The target is a bacterial zinc transporter, or possibly one domain of it. Its binding site is a largely helical surface of charged residues, histidines and a few hydrophobic side chains, with a loop at one end.

Target sequence: MSHSHTPHSHSHSGAGHSHDEPGAMSFPEKMARLLEHWIAHNEDHAASYRDWAGKAGENHIPEAKALLEEAAEMTGRISEKFERAAGIVKKI

The starting design was a 63-residue minibinder with two helices: SKEDDAAFERVVAKSRAAQRRYRRAVRQDREGFASEPVRSALRYLREVEAELQRVIPRFLASN

The predicted pose of the binder on its target:
């Protein structure tokens, strides 16, 4: 595998030979992008859990409310792992 | 490929929009989570999530 350098102002001429399309993303770049999507996806899910926790509270089901709020917090902790993983792959 | 990358981005954006639609339906629902607007939004979200599962492997394997 080779990778393309794509900066418009800082191209490397003669960079390694490659079968890749111009502008192709490396695996680390693709993984970082996927992790960023998963973080955003988690934010949406956590917000939904909090919405439903609100409804549980309005319907006098405080135990369900508390569990949904906890699920939202756990989802945030999962995203922290994804952020660290993204940081690692971006340094490669 | 650029086509696979573009498909991934399109479906990711579609997924975010489907989530916003679902959340809006839930927030506006006065009858609980079983109302038709909520069920409809959830069905669509599930369809988009299935589409996402199909484009992710192509996105990752295009190298």
């Amino acid at each position: 595998m080779s990778h393309s350098h794509t900066p418009h102002s800082h191209s490397h001429s003669g960079a390694g030979h490659s079968h890749d399309e111009p502008g192709a993303m490396s695996f680390p770049e693709k993984m970082a992008r996927l992790l960023e999507h998963w973080i955003a996806h988690n934010e949406d899910h956590a917000a939904s859990y909090r919405d439903w926790a609100g409804k549980a509270g309005e319907n006098h089901i405080p135990e369900a409310k508390a569990l949904l709020e906890e699920a939202a917090e756990m989802t945030g902790r999962i995203s922290e792992k994804f952020e660290r993983a993204a940081g690692i792959v971006k340094k490669i | 490929s650029k086509e696979d990358d573009a498909a991934f981005e399109r479906v990711v954006a579609k997924s975010r929009a489907a989530q916003r639609r679902y959340r809006r339906a839930v927030r506006q629902d006065r009858e609980g989570f079983a109302s038709e607007p909520v069920r409809s939004a959830l069905r669509y979200l599930r369809e988009v999530e299935a589409e996402l599962q199909r484009v992710i492997p192509r996105f990752l394997a295009s190298n």

All structures and outcomes here were computed, so experiments might show different effects on binding.

At the start, the binder's first helix ran along the site, with its Glu9, Arg16 and Arg23 forming salt bridges to target Arg33, Asp44 and Asp51, respectively. At one end, binder Phe8, Ile56, Phe59 and Leu60 gathered around target Met25, Lys30 and Leu34. At the other, binder Tyr22, Val26 and Phe33 met target Trp52. Each variant was made from and compared with the incumbent, the best design up to that point.

## Variant 1: Glu49Pro

Glu49Pro, in the binder's second helix, was predicted to bind far worse and was dropped. The glutamate had only grazed target His41 and His45, and proline made no lasting contact. Proline lacks the backbone hydrogen that a helix needs for its hydrogen bonds, so a disturbed helix may have contributed, though the glutamate itself may also have mattered.

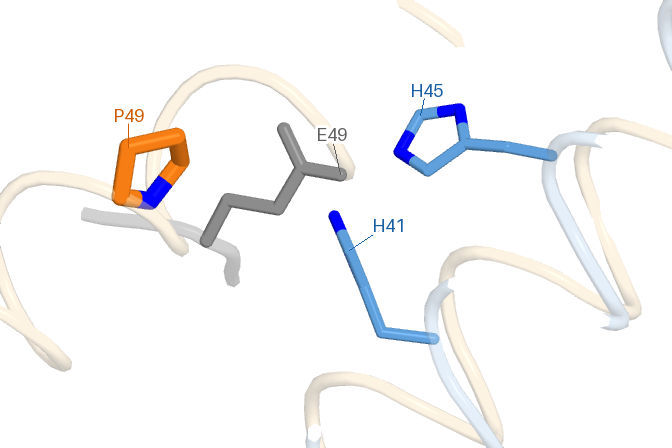
Glu49Pro beside target His41 and His45, with the old side chain in gray, the new one in orange and target residues in blue. These views use one predicted model apiece and draw its polar contacts as dashes; the discussion ignores those that don't recur across predictions.

## Variant 2: Asp5Pro/Glu49Leu

Asp5Pro/Glu49Leu, one change in each helix, gave a large predicted loss and was discarded. Binder Asp5 had lightly touched target Met25 and Lys30, as Glu49 had the two histidines. The variant could not be placed reliably, so its contacts were unknown. Proline may have strained the first helix, or losing Glu49 may have hurt again, but the effects could not be separated.

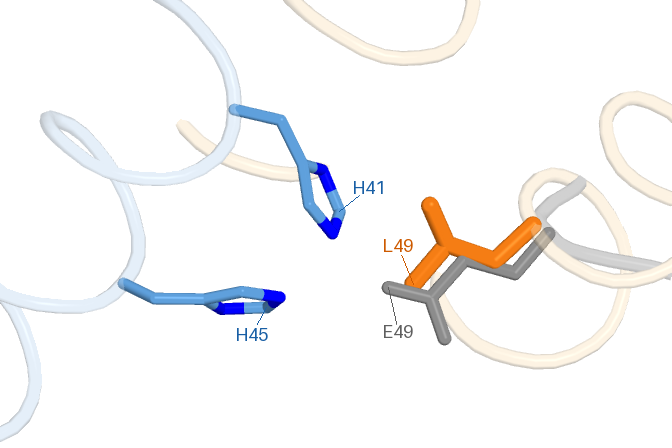
Glu49Leu near target His41 and His45, with the variant laid onto the earlier design's pose.

## Variant 3: Phe33Tyr

Phe33Tyr, in the loop between the binder's helices, left the score essentially level, and the incumbent stayed. Both rings rested against target Trp52. Tyrosine adds only a hydroxyl to phenylalanine, and this position appeared to tolerate it without benefiting.

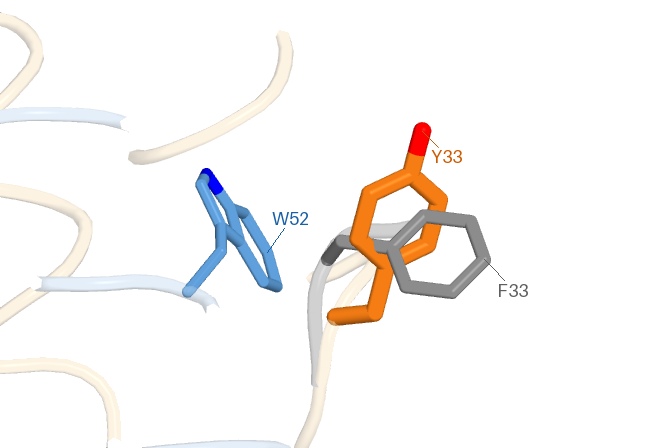
Phe33Tyr beside target Trp52.

## Variant 4: Phe8Ile/Ile56Leu

Phe8Ile/Ile56Leu was far inferior by the score and was not kept. The original residues, one from each helix, had both pressed against target Leu34, whereas the variant had no dependable pose. Both replacements were still hydrophobic, which suggests that shape mattered at one or both positions.

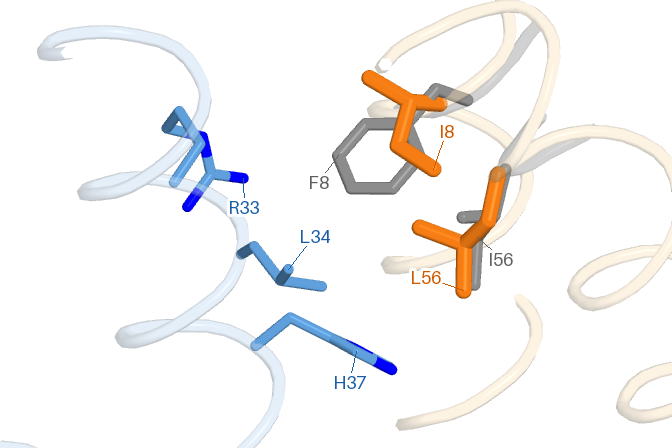
Phe8Ile/Ile56Leu with target Arg33, Leu34 and His37.

## Variant 5: Gly32Pro

Gly32Pro, in the connecting loop, brought a predicted gain and became the incumbent. Glycine had made no stable contact, while the proline ring lay against target Trp52 and Lys55. Binder Lys2 also gained contact with target Gly23. Proline often sits well on aromatic rings and restricts a loop's motion, and either property could have helped.

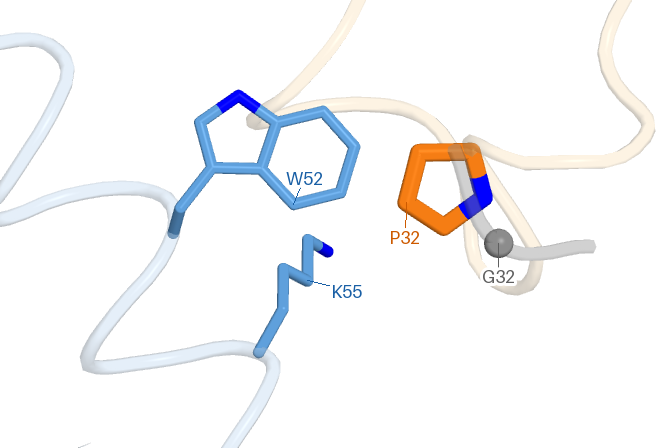
Gly32Pro with target Trp52 and Lys55.

## Variant 6: Val12Leu/Asn63Ser

With Val12Leu/Asn63Ser, the design was predicted to bind far worse, and neither change was kept. In the first helix, leucine retained valine's contact with target His37. At the binder's C-terminus, asparagine had rested on target Ala24, but serine only brushed target Lys30. Binder Val26 also lost its backbone hydrogen bond to target Lys55. The bulkier leucine might have shifted the helix, though neither change was tested alone.

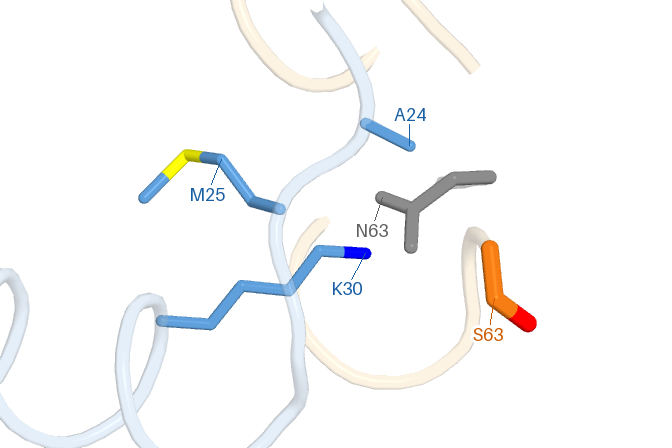
Asn63Ser near target Ala24, Met25 and Lys30.

## Variant 7: Arg23Ile

Arg23Ile, in the first helix, produced a large predicted loss and was set aside. Arginine had lain across target Ala47 and Ser48 and formed a salt bridge with Asp51. Isoleucine touched target Asp44 instead, and the hydrogen bond from binder Val26 disappeared again. A short, nonpolar side chain was probably a poor match for this acidic stretch.

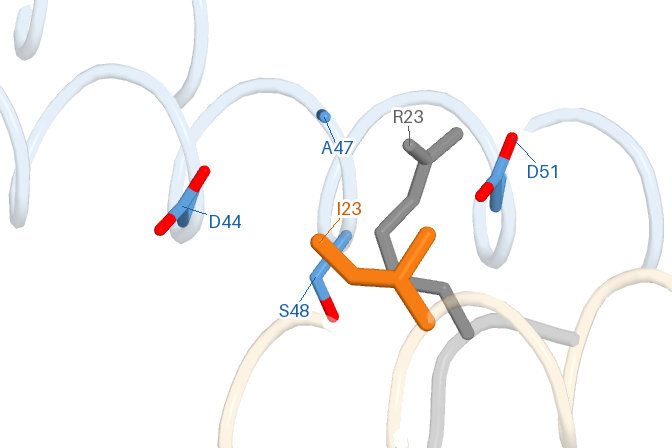
Arg23Ile with target Asp44, Ala47, Ser48 and Asp51.

## Variant 8: Arg16Val

Arg16Val, two turns earlier on the same helix, was inferior by the score, so the incumbent stood. Arginine had contacted target Ala40 and paired with target Asp44, while valine held on to neither. Binder Arg23 picked up a salt bridge to that aspartate, but this apparently could not replace the lost reach and charge.

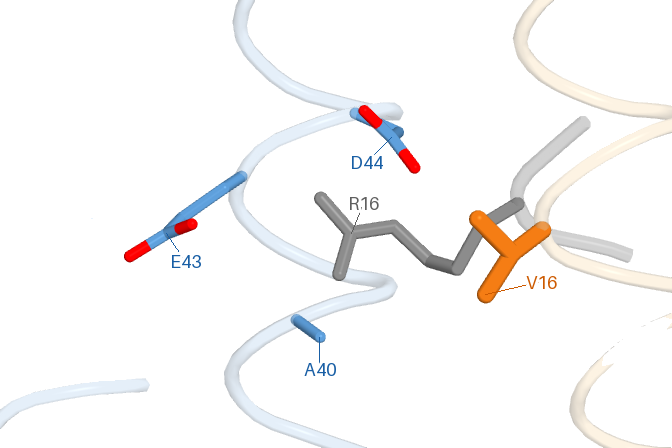
Arg16Val opposite target Ala40, Glu43 and Asp44.

## Variant 9: Leu52His

Leu52His, in the second helix, was predicted to bind far worse and was dropped. Leucine had only skimmed target His37 in the incumbent, and histidine found no consistent partner. So small a difference in contacts did not explain the loss. One possibility is that the polar ring upset packing between the binder's own helices.

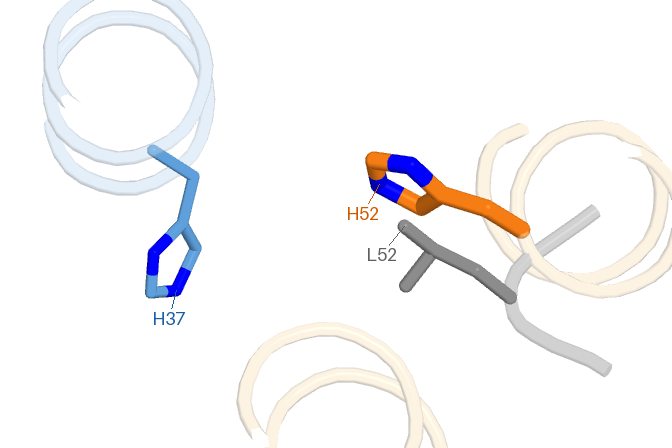
Leu52His near target His37.

## Variant 10: Arg16Leu

Arg16Leu resulted in a predicted loss and was not carried forward. Unlike valine, leucine reached target Ala40, but it could not pair with target Asp44. Binder Arg20 took over that salt bridge, and binder Gln19 gained a hydrogen bond to target His41. Both nonpolar replacements fell short despite help from neighbors, suggesting that a long, positive side chain was useful at this particular position.

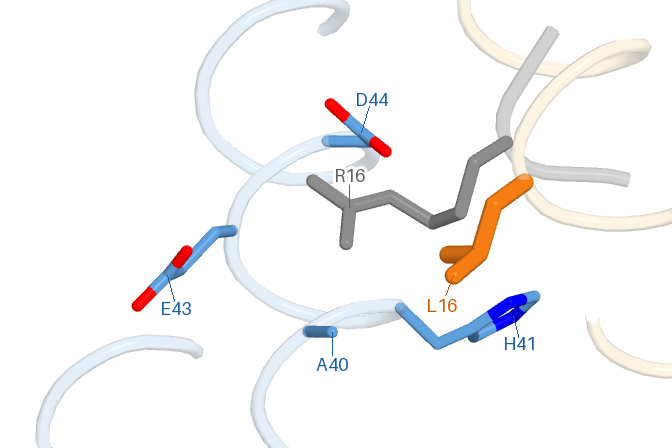
Arg16Leu with target Ala40, His41, Glu43 and Asp44.

## Variant 11: Gln53Glu/Phe59Trp

Gln53Glu/Phe59Trp, both in the second helix, was superior by the score, and the pair joined Gly32Pro in the incumbent. Binder position 53 had no regular target contact before or after. Tryptophan kept phenylalanine's contacts with target Met25, Lys30 and Arg33, including the backbone hydrogen bond to Lys30, and extended to Leu34, which binder Phe8 ceased to touch.

Along the target's loop, binder Lys2 and Asp5 gained hydrogen bonds to Glu21 and Met25, respectively. The larger ring plausibly filled this end of the site better, but a contribution from Gln53Glu could not be excluded.

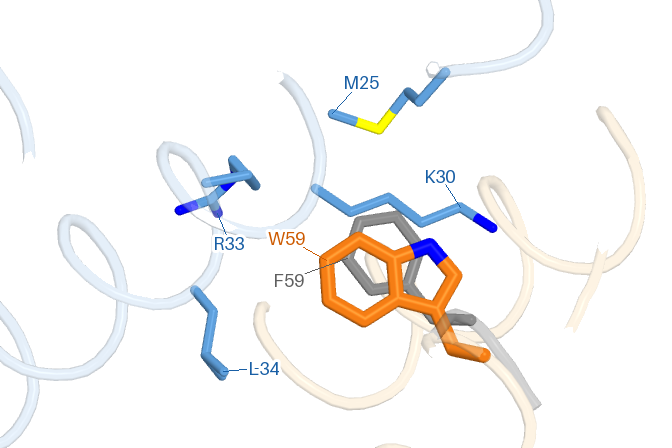
Phe59Trp among target Met25, Lys30, Arg33 and Leu34.

## Variant 12: Val26Thr

Val26Thr, late in the first helix, was predicted to bind worse, and valine stayed. Threonine preserved the contact with target Trp52 and the backbone hydrogen bond to target Lys55, and even added packing against that lysine. The contacts alone did not account for the result. The two side chains are similar in shape, so the cost may have come from placing a hydroxyl against nonpolar surface.

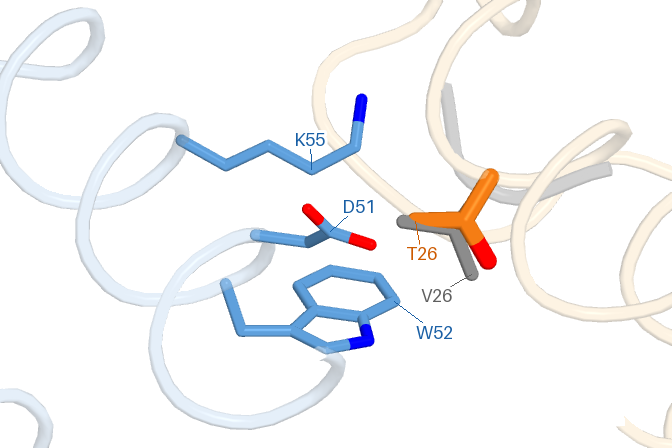
Val26Thr with target Asp51, Trp52 and Lys55.

## Variant 13: Glu9Tyr

Glu9Tyr, in the first helix, proved inferior by the score and was discarded. Both side chains lay against target Arg33, but glutamate's salt bridge gave way to a hydrogen bond from tyrosine. A neutral partner probably suited the arginine less well than a negative one.

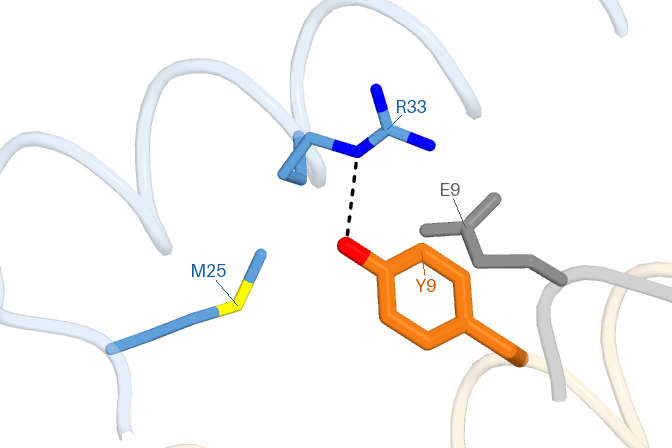
Glu9Tyr near target Met25 and Arg33.

## Variant 14: Asp5Met/Glu31Asp

Asp5Met/Glu31Asp led to a large predicted loss, leaving the incumbent in place. Methionine still touched target Met25 but lacked aspartate's hydrogen bond to its backbone. In the binder's loop, the shorter Asp31 gave up a faint contact with target Lys55. Elsewhere, binder Lys2 and Gln19 lost hydrogen bonds, although binder Pro32 and Phe33 regained contact with target Trp52. A looser hold on the target's loop is a plausible cause, but neither change was isolated.

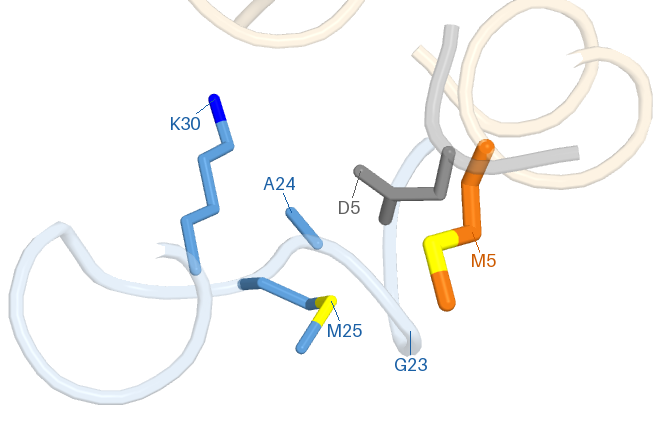
Asp5Met with target Gly23, Ala24, Met25 and Lys30.

## Variant 15: Gln19Trp

Gln19Trp, in the first helix, was predicted to bind better and was added to the incumbent. Glutamine had touched target Asp44 and hydrogen-bonded to its backbone and to target Ser48. Tryptophan gave up those bonds and lay across target Asp44 and His45. Binder Arg16 gained a salt bridge to target Glu43, while binder Ile56 lost contact with target Leu34. The broad ring and extra charge pair may have outweighed the hydrogen bonds, which must compete with water.

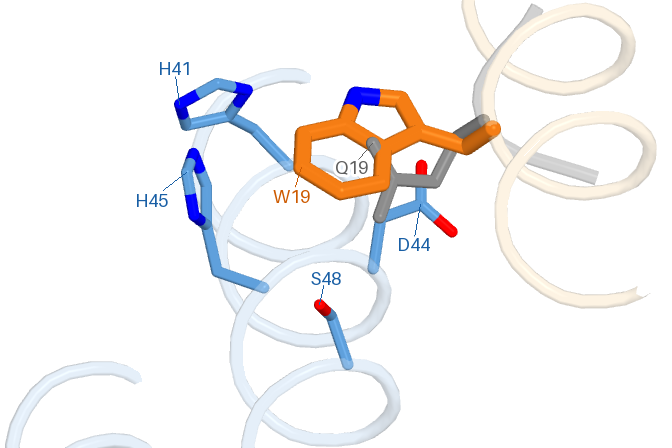
Gln19Trp with target His41, Asp44, His45 and Ser48.

## Variant 16: Leu52Val

Leu52Val made no appreciable difference to predicted binding, so leucine was retained. In this incumbent it rested against target His37, which the shorter valine scarcely reached. Binder Ile56 recovered its contact with target Leu34, while binder Glu9 lost packing against target Arg33. Set beside Leu52His, the result suggested that aliphatic character mattered more here than close contact with the target.

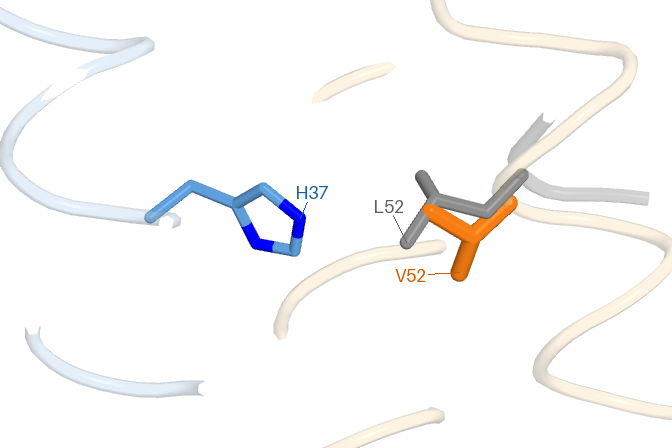
Leu52Val beside target His37.

## Variant 17: Leu52Tyr/Ser62Gln

Leu52Tyr/Ser62Gln was far inferior by the score and was not adopted. Tyrosine kept the contact with target His37 and added a hydrogen bond to it. In the binder's tail, glutamine touched target Lys30 but lost the hydrogen bonds that serine had made there. Those missing bonds, a poorly accommodated ring at binder position 52, or both could have been responsible.

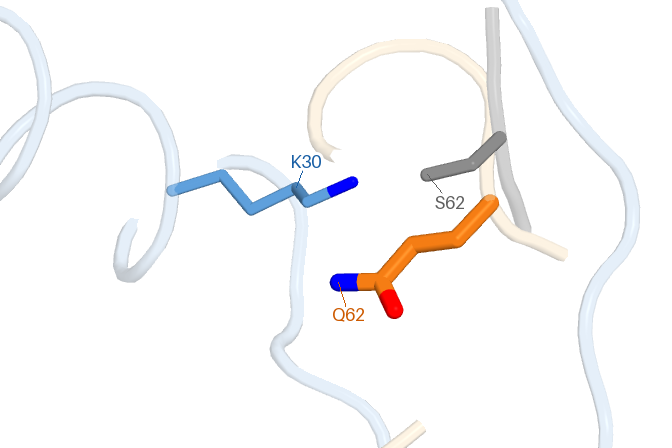
Ser62Gln beside target Lys30.

## The final design

The best design was variant 15, which carried Gln19Trp/Gly32Pro/Gln53Glu/Phe59Trp. It was predicted to bind far better than the start, and its interface was modelled with confidence.

Final sequence: SKEDDAAFERVVAKSRAAWRRYRRAVRQDREPFASEPVRSALRYLREVEAELERVIPRWLASN

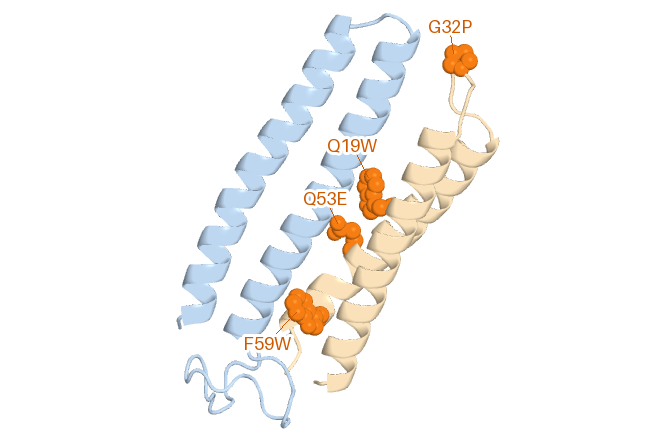
The whole final complex, with the target in pale blue, the binder in pale orange and side chains that differ from the start as orange spheres.

## What this target wants

The predictions favored matched charges along the binder's first helix: Glu9 against target Arg33, Arg16 against Glu43 and Asp44, and Arg23 against Asp51. Every uncharged replacement tried at these positions was a predicted loss.

They also favored broad aromatic side chains, with binder Trp19 over target Asp44 and His45, and binder Trp59 among target Met25, Lys30, Arg33 and Leu34, though Trp59 arrived together with Glu53. Near target Trp52, nonpolar Val26 and rigid Pro32 were the preferred binder residues. The proline's contacts did not persist in the final model, so its value may have lain in shaping the loop. Binder position 52 did best with leucine or valine.

The predictions argued against proline within the helices and against polar replacements at binder positions 26 and 52. On weaker evidence, drawn only from paired changes, they favored preserving the shapes of binder Phe8, Val12 and Ile56, and keeping the small polar Asp5 and Ser62, which hydrogen-bonded to target Met25 and Lys30.